# Fitting a minibinder to dihydrodipicolinate reductase

A phenylalanine sat on a loop of the target, with a leucine and several arginines nearby, offering a binder both oily and charged surface. That target was dihydrodipicolinate reductase from Rhodobacterales, possibly just one domain of it.

Target sequence: MPRRTAILPSAFAGLLLGLIGPTAPASAEEFTTLTSRDSFVSLIEGRELRRLGIRLTVTPDGRITGRAFGTAVSGAWNWDGSYFCRDLFFGDEDLGFNCQQVELSGRTLRFTSDQGTGDFADLTLR

Starting minibinder, 82 residues: ENYGPVEMEILEVIEDEEYPDIPIYKVRAIHRGKTYERYFAPGAPEVELFEKNIDLRNAILDYIEENYPEVDVDSVSFLNLR

Structure prediction before any mutation:
Amino acid sequence: MPRRTAILPSAFAGLLLGLIGPTAPASAEEFTTLTSRDSFVSLIEGRELRRLGIRLTVTPDGRITGRAFGTAVSGAWNWDGSYFCRDLFFGDEDLGFNCQQVELSGRTLRFTSDQGTGDFADLTLR
Amino acid sequence: ENYGPVEMEILEVIEDEEYPDIPIYKVRAIHRGKTYERYFAPGAPEVELFEKNIDLRNAILDYIEENYPEVDVDSVSFLNLR
């Protein structure tokens, strides 16, 4: 029976591992929330955001360009309060407006939709 | 309970030069009268973003297991930009 619920990201859902509370030294979890435009710009300026099949450039002038899965990506962004707010197009498909929490760990930026309450995506700064 | 069959067609195989051993499959899936376009990559280093439509997900994995026995379905990542 090939019903495959076991591959649901127990390893990734395990980022909330039961070990966090009692055993975590102060620095074991490495994501830090970015809350200012200037901090964000300092990270993305001159760099590309990448993950498997995705290469995006987010520029200080408020543009997003790149490619995802062989299709052109375009968009615009601004920093509104503590959030990265963007519009994206995947080819001609409007992916809509969303404001996202941005967190940093090493060279990984984590963008979490709906002001930190939705799904997230990790992209590596290159 | 019964998530139903899927009809699938590989529309494109996409290569990311940074991950040359991990092909990305663009597929069209027809499931319960609805058409979906999805991207997945067997053997991706991390499982990123799972498919929230569990019945569709299971139907796609069954199709892969039946038609592509060389693929380890437990290693399949469902990719999206959203």

All structures and binding outcomes here were computed, not measured. Each mutant was compared with the baseline, the best design up to that point. Mutations always refer to the binder.

## 1. I14->T and D16->F

I14, on strand 1, lay against target F69, while loop residue D16 bonded to the target's G53 backbone and R55. The pair was predicted to be very harmful. No reliable binding pose emerged, perhaps because a hydrophobic contact and a polar anchor were disturbed together.

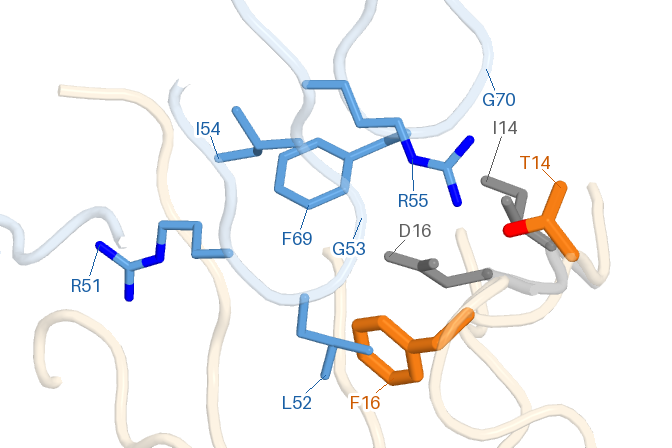
D16->F and I14->T overlaid on the earlier pose near target G53, R55 and F69, with old side chains gray, new ones orange and target residues blue. Here and below, any dashes link polar atoms that lie close in one sampled model; the text counts only contacts that most of the models share.

## 2. K52->Y and L81->Y

In the binder's loops, K52 formed a salt bridge with target D119, and L81 touched target A68, F90 and L95. These mutations were predicted to be harmless but no improvement, and were not kept. In a shifted pose, Y52 hydrogen-bonded to target D119, while Y81 met target F69, F90 and L95 and bonded to E93, apparently an even trade.

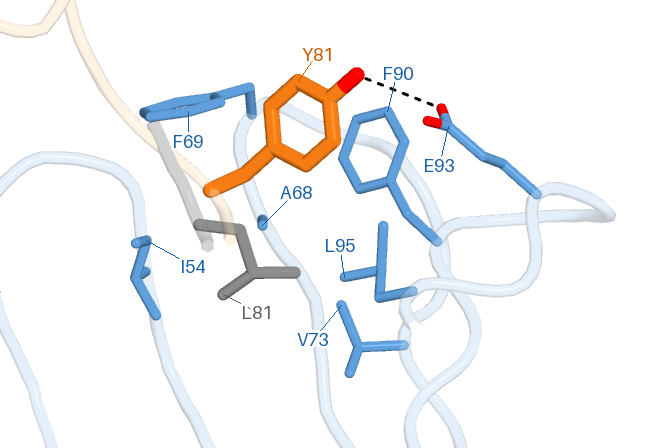
L81->Y beside target F69, F90, E93 and L95.

## 3. Y39->F

Y39, on strand 3, rested against target F69 and F90. Removing its hydroxyl was predicted to be helpful, and F39 entered the baseline. The pose moved but the ring kept both partners, suggesting that this aromatic patch suited a less polar side chain.

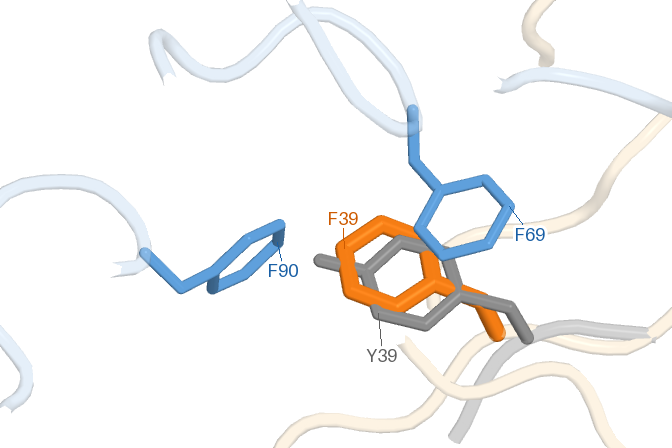
Y39->F with target F69 and F90.

## 4. K52->R

Loop residue K52 paired with target D119. Arginine was predicted to be harmless, leaving the baseline unchanged. It made the same salt bridge, so either positive side chain seemed to serve.

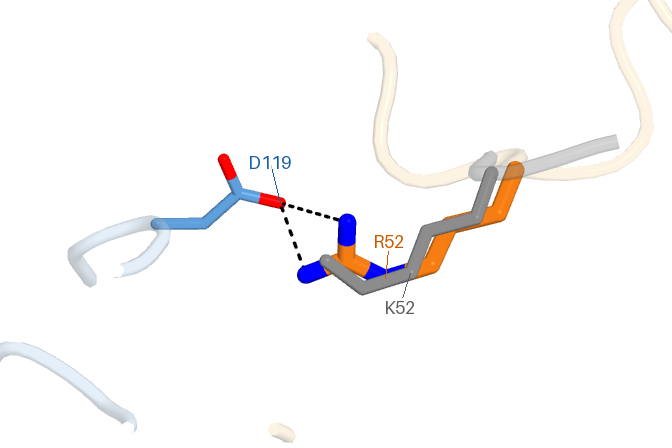
K52->R next to target D119.

## 5. E18->S, I24->T and D74->E

Loop residue E18 paired with target R50 and R55, and I24, on strand 2, touched target L52 and F69. D74, in a loop, had no stable partner. Together the mutations were predicted to be severely harmful. The binder could not be placed with confidence, plausibly because it lost both charge pairing and hydrophobic surface.

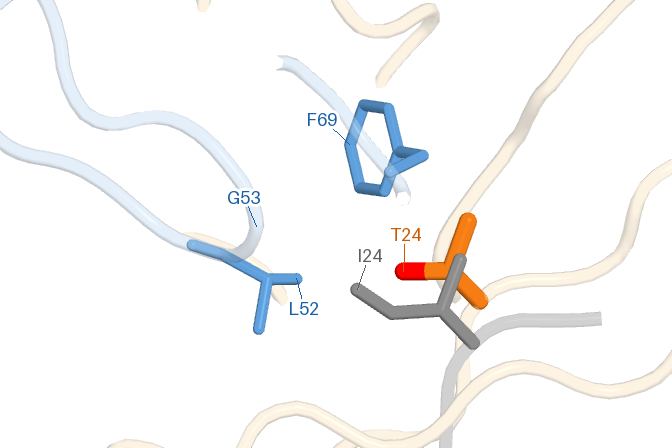
I24->T near target L52, G53 and F69.

## 6. E18->K and E65->Q

Both glutamates formed salt bridges, E18 with target R50 and R55, and E65, on the helix, with target R4. The change was predicted to be very harmful, leaving no convincing pose. Lysine probably repelled the arginines, while glutamine gave up another charge pair.

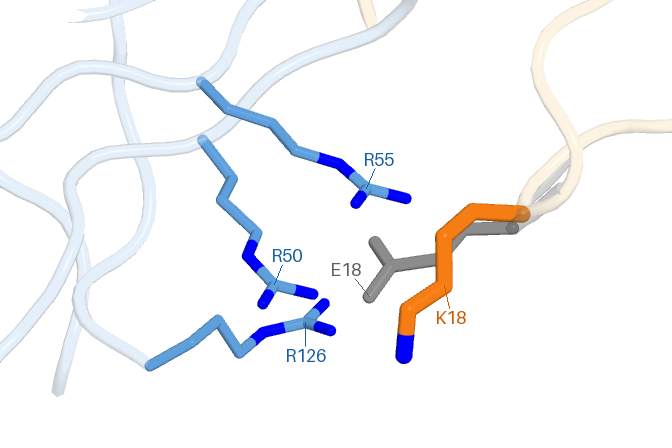
E18->K with target R50, R55 and R126.

## 7. L79->W

L79, on strand 5, contacted target F69. Tryptophan here was predicted to be harmful. It reached target I54 as well as F69, and binder D16 and E48 gained contacts with target L52 and F120, respectively. Added contacts did not explain the setback, though the bulky ring may have forced the accompanying shift in pose.

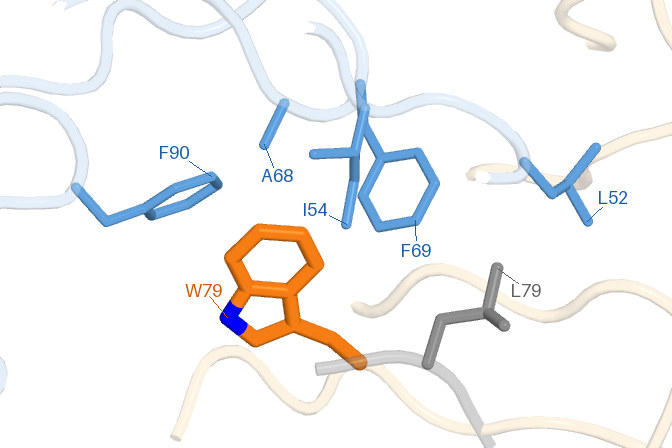
L79->W among target L52, I54, F69 and F90.

## 8. D16->M, F50->Y and R82->V

All three sat in loops. D16 held target G53 and R55, F50 grazed target R51 and F120, and R82 lay along target D119, F120 and A121, pairing with the aspartate. The combination was predicted to be highly harmful. No dependable pose remained, possibly because salt bridges were removed from separate parts of the interface.

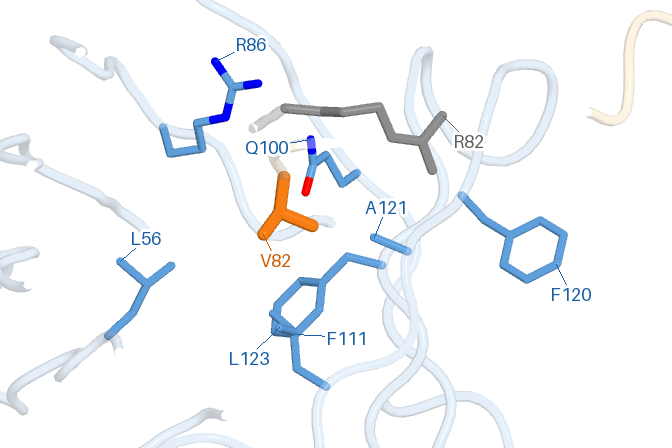
R82->V near target R86, F120 and A121.

## 9. N58->F

N58, on the helix, only brushed target P2. The mutation was predicted to be harmful. Phenylalanine merely skimmed target R3, while binder R82 gained target L95 and binder L81 lost target V73. The large ring may have found nowhere to bury itself.

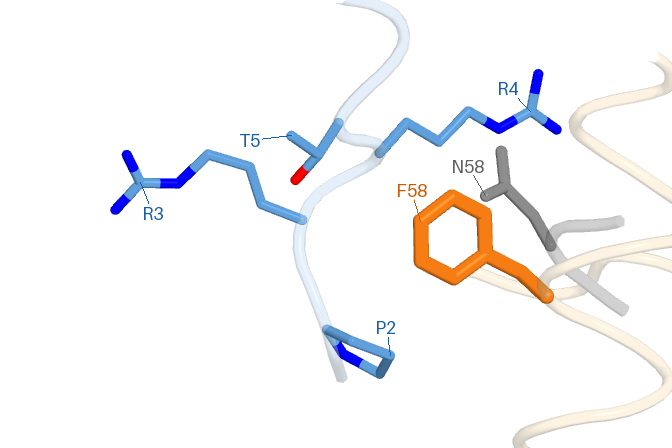
N58->F beside target P2, R3 and R4.

## 10. E18->K and E48->M

E18 bridged from its loop to target R50 and R55, and E48, on strand 4, to target R51. Replacing both was predicted to be harmful. The pose shifted, K18 sat near the like charge of target R50, and M48 had no lasting partner. Poorer charge matching was the likely cause.

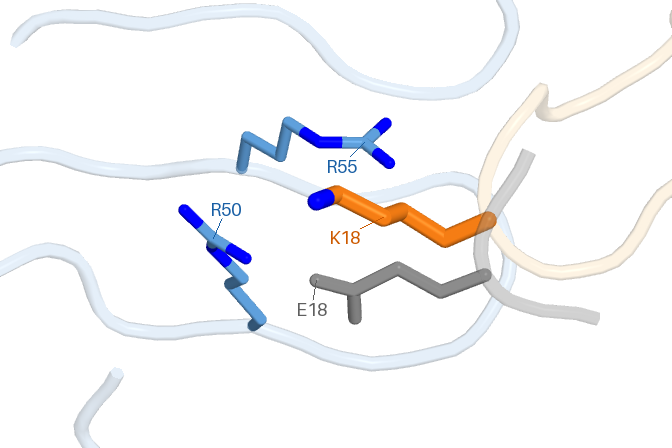
E18->K with target R50 and R55.

## 11. R38->G and S75->E

Neither R38, on strand 3, nor S75, in a loop, touched the target consistently. The pair was predicted to be very helpful, and both joined the baseline.

The new residues made no steady contact either, but the binder repositioned. Its E48 met target F69, and its K52 and R57 paired with target D114 and D119, respectively, while its L79 and L81 lost some packing. The benefit seemed indirect, perhaps from a more negative binder facing an arginine-rich site, and could not be assigned to either mutation.

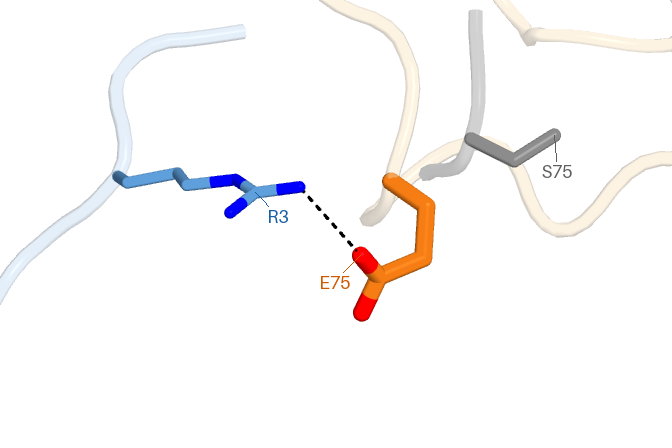
S75->E near target R3, with the old binder overlaid on the new pose.

## 12. F39->A, E46->D and V73->M

F39 pressed against target F69 and F90, E46 on strand 4 paired with target R51, and loop residue V73 had no regular contact. This set was predicted to be very harmful, and no reliable pose was found. Losing the aromatic ring was a plausible cause, although the shorter acid or the methionine could have contributed.

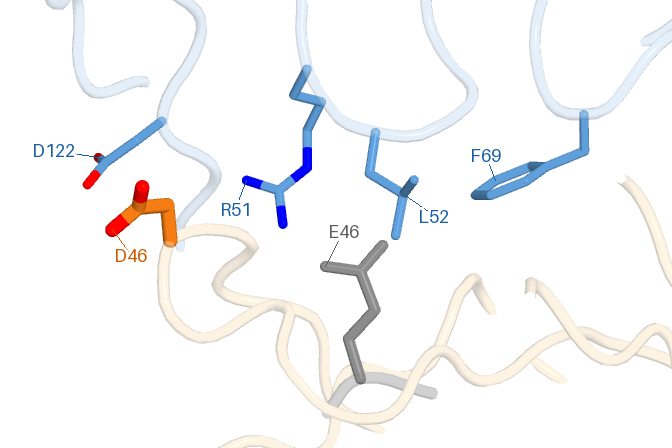
E46->D overlaid on the earlier pose near target R51, L52 and F69.

## 13. F39->Y, F50->I and E75->N

F39 touched target F69 and F90, and F50 now lay against target F90 and L95. E75 had no stable partner. The trio was predicted to be strongly harmful, with no trustworthy pose. Restoring the hydroxyl and removing the F50 ring may have spoiled the packing around target F90.

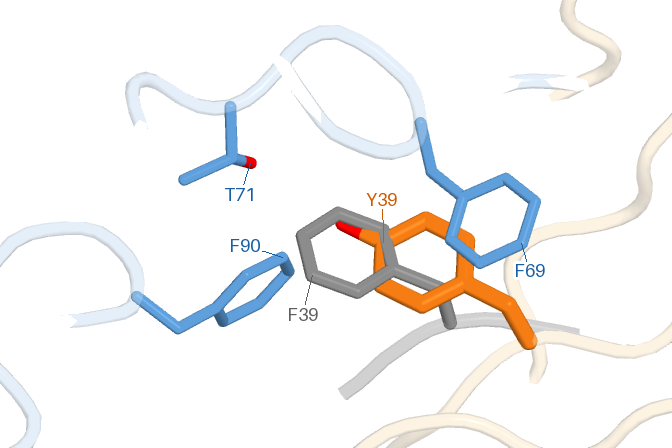
F39->Y with target F69, T71 and F90.

## 14. F78->K

F78, on strand 5, made only glancing contact with target D119. Lysine was predicted to be very harmful. It found no steady partner, the pose moved, and binder K52, R57 and R82 lost salt bridges to target D114, D119 and E93. The phenylalanine may have supported the binder's own structure.

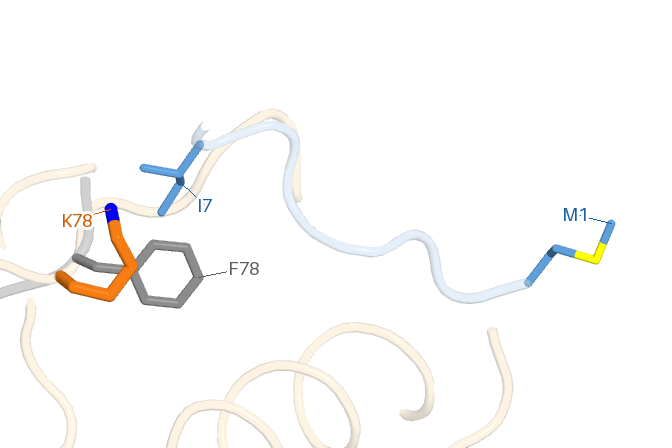
F78->K with target M1 and I7.

## 15. L81->F

Loop residue L81 now touched target I54 and made a backbone hydrogen bond with target R86. This single mutation was predicted to be severely harmful, and the binder had no convincing placement. Since tyrosine had been tolerated in mutant 2, size alone was an unlikely explanation, but the newer pose may have left less room for a ring.

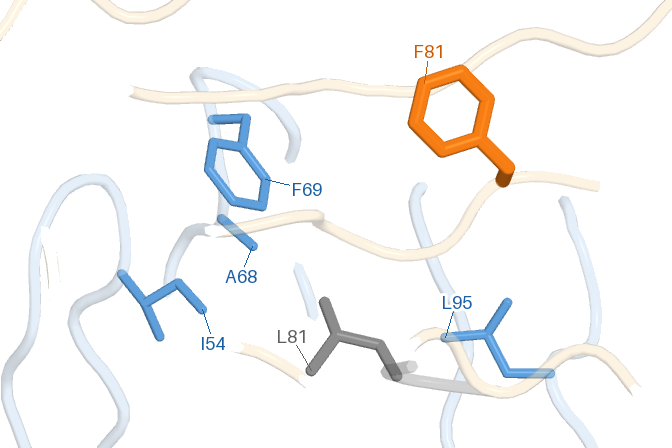
L81->F overlaid on the earlier pose near target I54, A68, F69 and L95.

## 16. I22->F, R57->N and F78->Y

Loop residue I22 contacted target L52, while R57 on the helix paired with target D119, which F78 brushed. The mutations were predicted to be very harmful. In an altered pose, F22 kept target L52, N57 had no steady partner and Y78 grazed target I7. Binder K52 also lost target D114, so weaker charge pairing probably contributed.

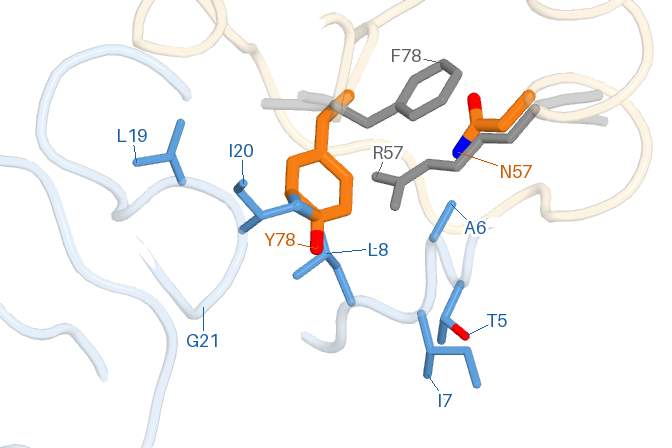
F78->Y and R57->N near target T5, A6 and I7, with the old binder overlaid on the new pose.

## 17. E18->W, F50->M and N80->K

E18 engaged target R50, R55 and R126, F50 touched target F90 and L95, and N80, on strand 5, leaned on target D119. Changing all three was predicted to be highly harmful. No credible pose survived, perhaps partly because tryptophan could not balance the arginines' charge.

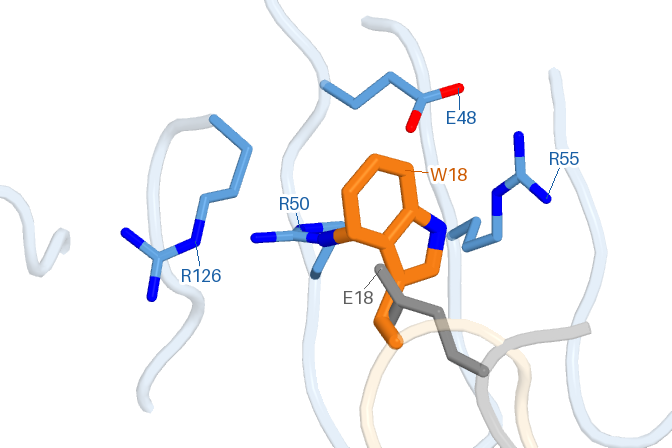
E18->W facing target R50, R55 and R126.

## 18. E46->L, E48->V and K52->R

On strand 4, E46 paired with target R51 and E48 lay against target F69. Loop residue K52 bridged to target D114. This combination was predicted to be helpful and became the baseline.

L46 and V48 both touched target F69, and R52 paired with target D119. Binder L79 gained target F69 and A121, and binder N80 bonded to target D119, although binder L81 lost target I54 and R86. Hydrophobic side chains likely suited the target's ring better than glutamates, but no mutant isolated that effect.

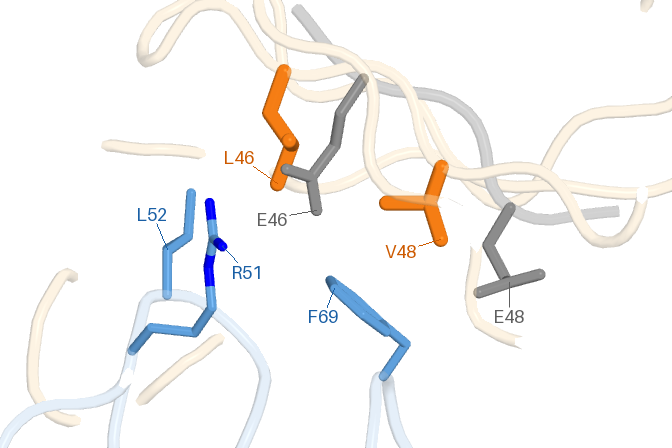
E46->L and E48->V with target R51, L52 and F69.

## What this target wants

Mutant 18 was the best design overall, predicted to bind far better than the start, with a confidently modelled interface. It carried R38->G, Y39->F, E46->L, E48->V, K52->R and S75->E.

Final sequence: ENYGPVEMEILEVIEDEEYPDIPIYKVRAIHRGKTYEGFFAPGAPLVVLFERNIDLRNAILDYIEENYPEVDVDEVSFLNLR

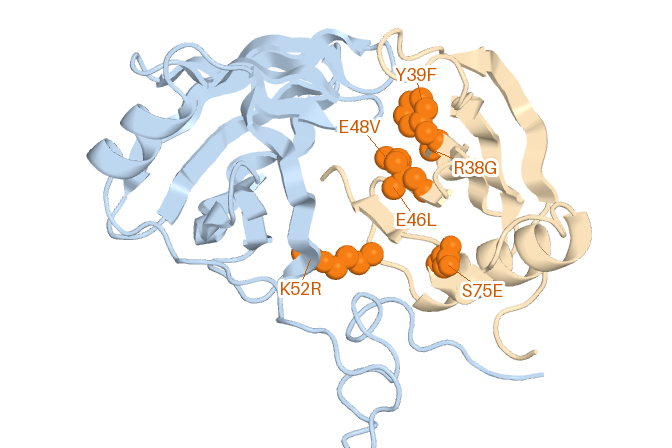
The final complex, with the target pale blue, the binder pale orange and side chains that differ from the start as orange spheres.

The predictions favored a hydrophobic cradle around target F69, built from binder I14, I24, F39, L46, V48, L79 and L81, with phenylalanine preferred to tyrosine at 39. Binder Y19, I22 and I24 covered target L52, and binder F50 covered target F90 and L95.

Around that center, they favored matched charges: acids at binder 16 and 18 facing the target's arginines, positive side chains at 52 and 57 facing target D119, and arginine at 82 facing target E93. Binder G38 and E75 helped as a pair without steady contacts of their own.

The predictions argued against large rings at binder 58 and 79, phenylalanine at 81 in the later pose, and lysine at 78. Every mutant that removed the acid at 16 or 18 also fared worse, although each carried other mutations too.